# Shaping a minibinder against an OB domain-containing protein

The target, an OB domain-containing protein from a marine sediment metagenome: MVYQEVNPTTWTYEKEGDFVEGILIRVQSDIGINKAMLYTIETLEGVKDVWGATILDDRMALINVGDKIKITYKGKAKEAKKGKNPAKIFKVEVDKEPIPSTADQ

The starting binder, a helical protein of 81 residues: SEAIQEGLAQFSPLTQKYLAEYLEQLSPEQFEENVERSTSRRMLYFMIYYYQQKAKKGGKKNKKEYKRYIKLAKKKLKELQ

Backbone model:
Amino acid sequence: MVYQEVNPTTWTYEKEGDFVEGILIRVQSDIGINKAMLYTIETLEGVKDVWGATILDDRMALINVGDKIKITYKGKAKEAKKGKNPAKIFKVEVDKEPIPSTADQ
Amino acid sequence: SEAIQEGLAQFSPLTQKYLAEYLEQLSPEQFEENVERSTSRRMLYFMIYYYQQKAKKGGKKNKKEYKRYIKLAKKKLKELQ
């Protein structure tokens, strides 16, 4: 049997340094009751869905579908403003040289 | 053409399906904006390949539009050099 079902799973993170890496293949807006962004990434381990967050969305606005990216969780802000949940911090990196054999050294 | 094939080989069949669905949803204006903002040669090669196939297989009704998209993507590739 050579066929297997391929379903997206949600990327989850717990500690600083947890990451997801791959090709951004879909961006959806206004998803769910929170009207959040949903980013779909093809990784070596399968297709991952990544829920948006304020800082992540600001970073992802510079990313195009088809880009190879790495999203790293950097933890939460130390203190939230009066009664708010601490912001989740993310780093987003993009591979600007997508064809390695023709890249400058 | 060989550079295009090498670029396409970096996308899995599943990824190519998702990217094709993404391109199918774009209006002409959205496509033009996507190309203008592009920094990924890999994606531009996929766009060229995709619309070349559409122009060959889709009959004549959108052939000129597809050729215009190919020209736009190729122009952007030269700008990224």

The target's site includes strand residues I23 to R26, E42, V47, G66, K68 and V94, the loops I63 to V65 and D95 to E97, and a helical turn at I99. All structures and binding changes here are computed predictions, unconfirmed by measurement.

Every mutation is in the binder. Each mutant is made from the best design so far, called the template, and compared with it.

## Helix 2 and target V65

Binder L19 lightly touches target L24, I25, V65 and G66. Does L19→Q show enhanced predicted affinity over the template? No, diminished. The mutant has no reliable docked position, probably because a polar amide suits this mostly nonpolar patch poorly.

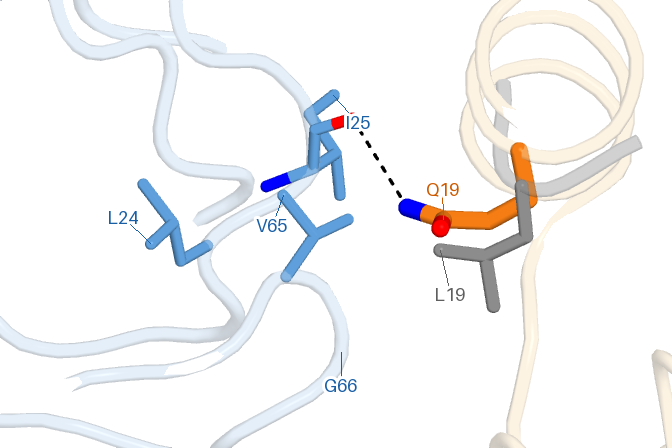
L19→Q beside target L24, I25, V65 and G66, with the old side chain gray, the new one orange and target residues blue. Each close-up shows one of several predicted models, with close polar atoms joined by dashes; the description keeps to bonds found in a majority of the models.

Binder Y22 rests against target V65. Is Y22→S a good or bad idea for binding? A bad idea: predicted binding drops. The complex cannot be modelled with confidence, and serine is likely too short to cover the valine.

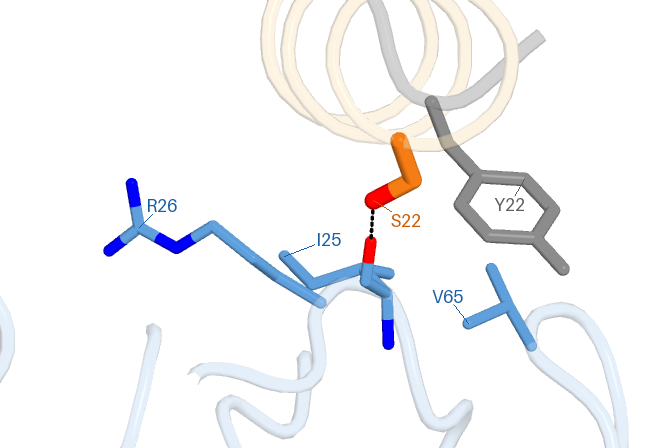
Y22→S with target I25, R26 and V65.

## The edges of the site and the loop at position 11

Binder R41, in helix 4, lies against target P98 and I99. How does predicted affinity change with R41→G? It rises, and this mutant becomes the template. Glycine only grazes target I99, so the contacts do not explain the gain. Confining a long, charged side chain there may cost more than it returns.

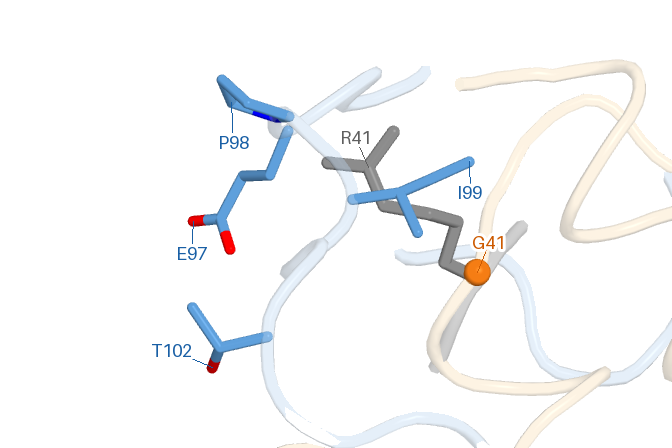
R41→G near target E97, P98, I99 and T102.

Binder F11 packs against target I23. Does F11→Y enhance predicted affinity? Yes, and it joins the template. Tyrosine keeps that packing, reaches target G66 and hydrogen bonds to its backbone. The added hydroxyl probably anchors a ring that already fits.

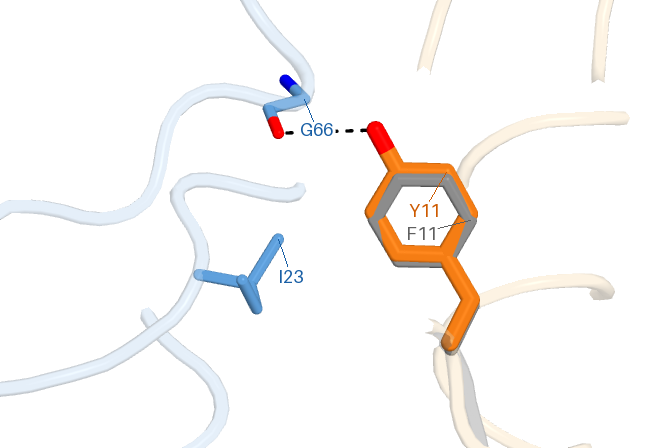
F11→Y with target I23 and G66.

Binder loop residue T39 hydrogen bonds to target K96. Is T39→V a good idea? It is: predicted affinity rises, and V39 is carried forward. Valine, similar in shape but nonpolar, packs against target V94 and K96, which suggests that covering their hydrocarbon is worth more than the hydrogen bond. Binder Y18 also gains contact with target R26, while binder N34 replaces R37 in bonding to target N64.

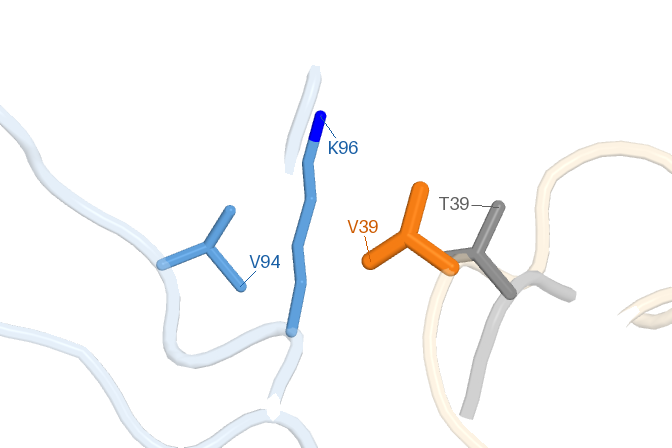
T39→V with target V94 and K96.

## Around target I23, I25 and N64

Binder Y11 holds target I23 and G66, T15 packs on target I25 and hydrogen bonds to target E42, and S38 brushes target N64. What happens to predicted affinity with Y11→W/T15→N/S38→N? It falls sharply, and no dependable binding geometry emerges. Tryptophan is bulkier and lacks tyrosine's hydroxyl, but any of the three mutations could be responsible.

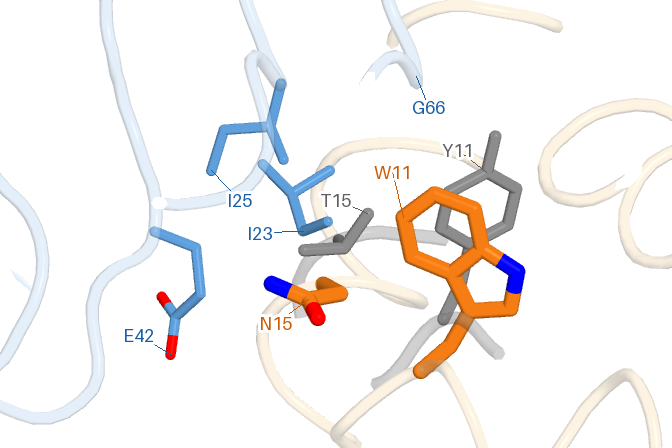
T15→N and Y11→W with target I23, I25, E42 and G66.

Binder L14, in helix 2, makes only glancing contact with target E42 and V47. Is L14→A predicted to bind more tightly than the template? No, more weakly. Alanine makes no lasting target contact, and packing is also lost between binder T15 and target I25, and between binder Y18 and target R26. Leucine may help seat the whole helix.

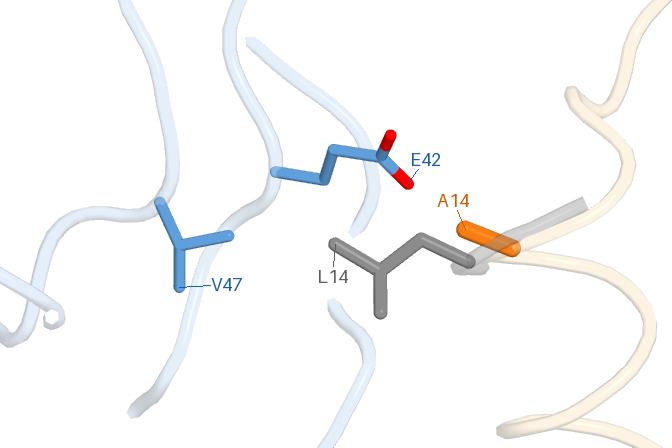
L14→A with target E42 and V47.

Binder A3 grazes target Q105, Y11 holds target I23 and G66, and Y18 lies across target I25 and R26. Good idea or bad: A3→S/Y11→E/Y18→A? Bad, with a large drop in predicted binding. Binder S3 has no stable contact, E11 scarcely reaches target I23, and A18 keeps only target I25. Binder R42 gains packing on target I23 but loses its salt bridge to target D95, and binder V39 leaves target V94. Removing two aromatic rings is a plausible cause, though neither change is isolated.

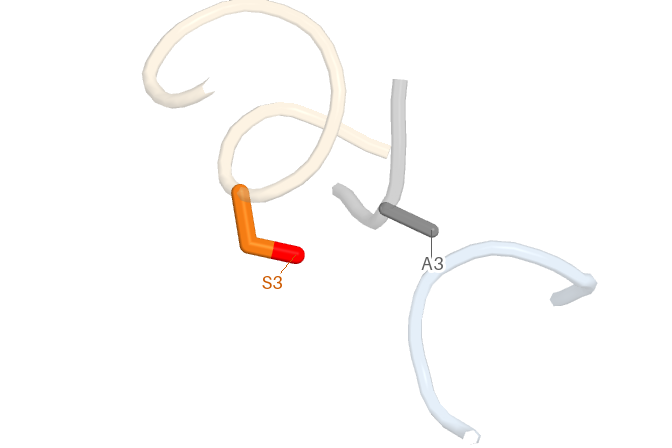
A3→S, with the old binder laid onto the new pose and no target residue near enough to draw.

Binder S38, in the loop before helix 4, just brushes target N64. How does predicted affinity respond to S38→G? It falls steeply. Glycine's backbone bonds to target K96, and binder R37 and R42 gain hydrogen bonds too. However, binder V39 shifts from target V94 and K96 to N64, and binder N34 loses its bond to that asparagine. The more flexible loop seems to rearrange at the expense of useful packing.

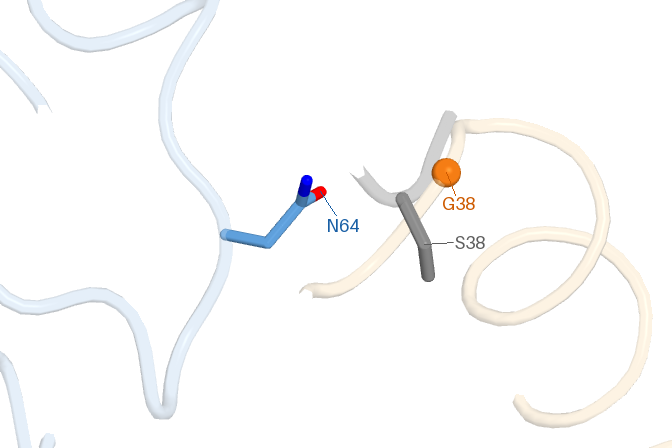
S38→G with target N64.

Binder Y11 packs on target I23 and G66 and bonds to the G66 backbone. Does the reversal Y11→F enhance predicted affinity? No, it diminishes it. Only the contact with target I23 remains, which supports the idea that the hydroxyl matters.

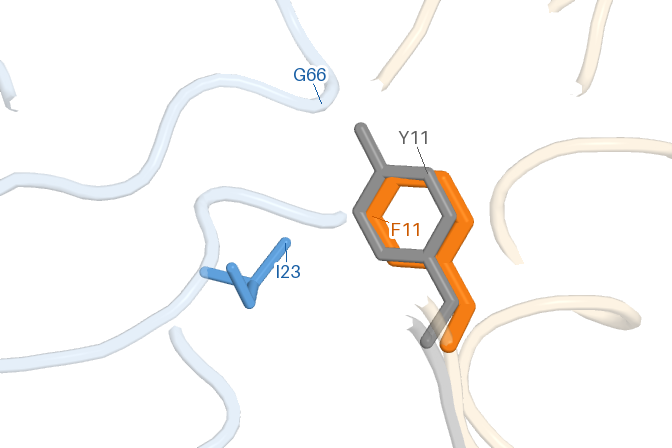
Y11→F with target I23 and G66.

## Along helices 2 and 3

Binder E6 has no stable target contact, L14 skims target E42 and V47, and Y22 covers target V65. Is E6→K/L14→F/Y22→M a good idea? No, predicted binding drops. Binder K6 grazes target S101, F14 packs on target I25 and V47, and M22 stays on target V65. These contacts do not account for the loss, nor can it be assigned to one mutation.

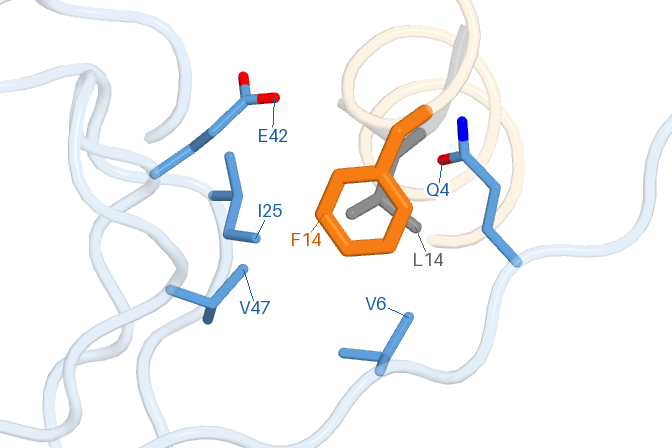
L14→F with target Q4, V6, I25, E42 and V47.

Binder T15 packs on target I25 and bonds to target E42, Y22 covers target V65, and N34 makes a backbone hydrogen bond with target N64. Which way does predicted affinity move with T15→A/Y22→H/N34→E? It rises, and all three enter the template. Binder A15 only brushes its former partners, H22 keeps a ring on target V65, and E34 adds packing to its bond with target N64. Binder R37 trades a bond to the target A61 backbone for one to N64, and binder R42 gains packing on target K68. A closer fit around target N64 may outweigh the lost threonine contacts, but no single mutation can take the credit.

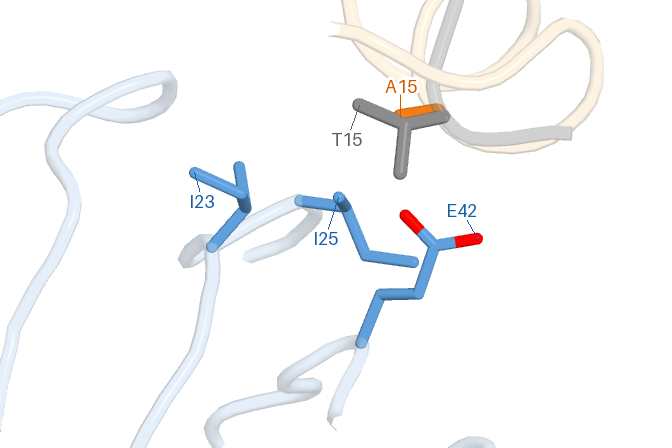
T15→A with target I23, I25 and E42.

## The target's loops and their neighbors

Binder S38 still touches target N64 only lightly. Does S38→P show enhanced predicted affinity? No, diminished. Proline has no stable target contact, binder E34 loses its packing on target N64, and binder V39 leaves target K96. Since flexible glycine and rigid proline both disturb V39, serine probably helps set the loop's shape.

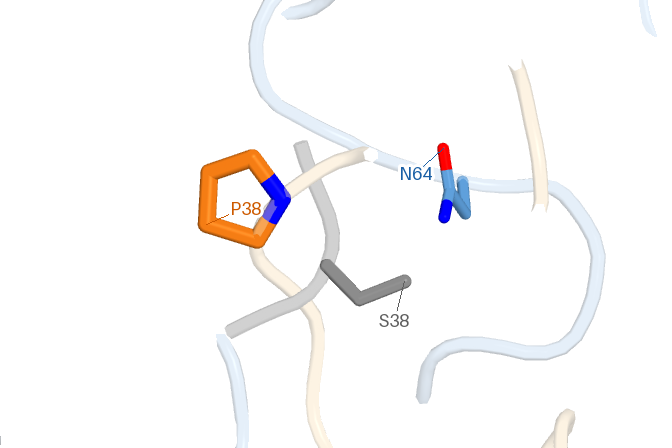
S38→P with target N64.

Binder S12 hydrogen bonds to target E42, Y18 spans target I25 and R26, and M43 sits on target G66. Is S12→N/Y18→M/M43→L good or bad for binding? Bad: predicted binding drops. Binder N12 and M18 keep the same partners, while L43 moves to target N64. Binder E6, L14 and S38 gain contacts with target I99, I25 and N64, respectively. Losing the ring at 18 or the cover over target G66 may matter, but the effects cannot be separated.

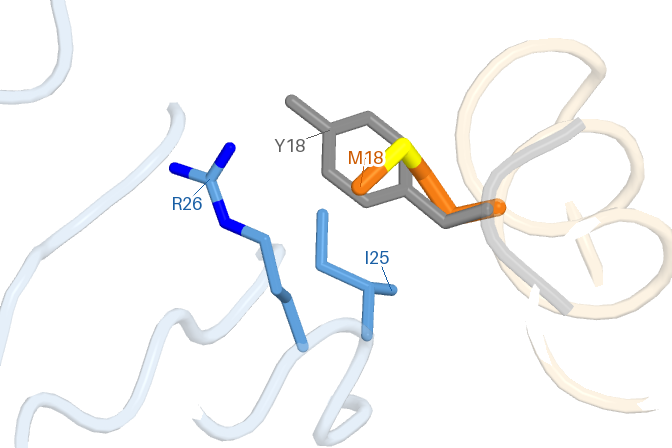
Y18→M with target I25 and R26.

Binder R37, in helix 3, packs against target N64 and hydrogen bonds to it. What does R37→K do to predicted affinity? It holds about steady, and the template keeps arginine. Lysine bonds to the backbone of target A61 instead, so one long, positive hydrogen bond donor apparently stands in for another.

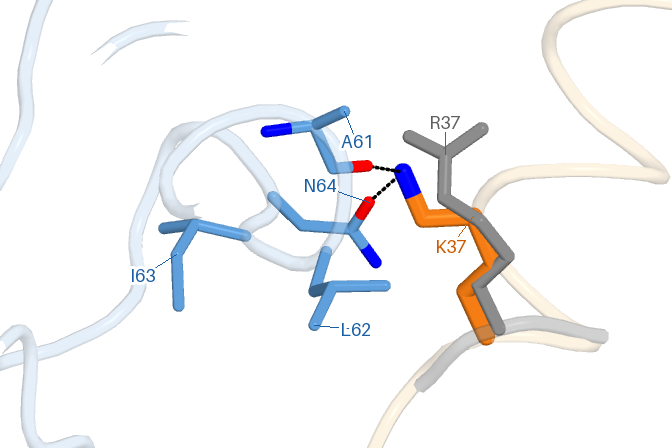
R37→K with target A61, L62, I63 and N64.

Binder Q81, at the C-terminus, has no lasting target contact. Does Q81→F enhance predicted affinity? No, it lowers it, and Q81 stays. Phenylalanine packs on target P98 and binder S40 gains contact with target K96, so the contacts leave the decline unexplained.

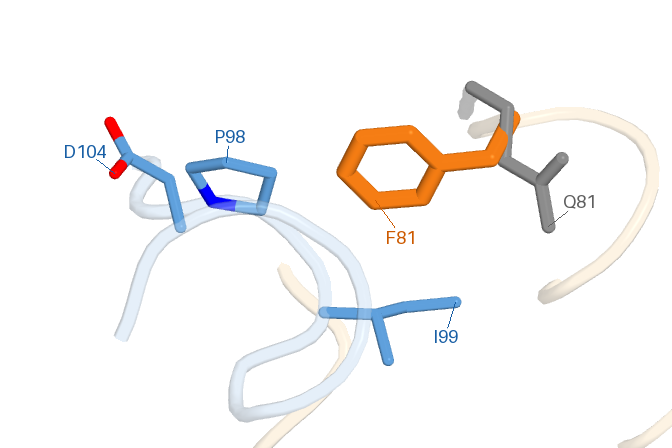
Q81→F with target P98, I99 and D104.

## What the target wants

The best design carries F11→Y/T15→A/Y22→H/N34→E/T39→V/R41→G. Its interface is modelled with confidence, and it is predicted to bind far better than the starting binder.

Its sequence: SEAIQEGLAQYSPLAQKYLAEHLEQLSPEQFEEEVERSVSGRMLYFMIYYYQQKAKKGGKKNKKEYKRYIKLAKKKLKELQ

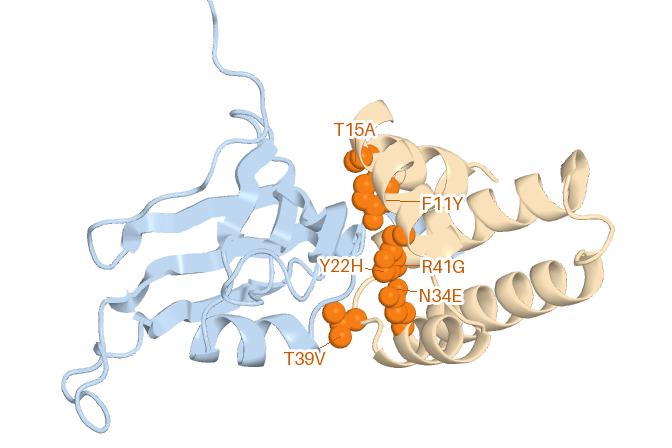
The whole final complex, with the target pale blue, the binder pale orange and side chains that differ from the start as orange spheres.

The predictions favor a binder that covers the target's nonpolar surface and adds a few well-placed polar bonds. Binder position 11 wants tyrosine, with its ring on target I23 and its hydroxyl available to the G66 backbone. Leucine suits binder positions 14 and 19, a ring at 22 covers target V65, and valine at 39 fits target V94 and K96. Binder Y18 on target I25 and R26, and M43 on target G66, also belong to the modelled interface, though neither is tested alone.

Among the polar contacts, binder E34 and R37 engage target N64, with lysine about as good at 37. Binder S12 bonds to target E42, and binder R42 pairs with target D95. Glycine is favored over arginine at binder position 41.

The predictions argue against glutamine at binder position 19, serine at 22, alanine at 14, phenylalanine at 11 or 81, and glycine or proline at 38. They also caution against judging a mutation by its own contacts: a lightly touching residue can matter to its neighbors, and an added contact can come with weaker predicted binding.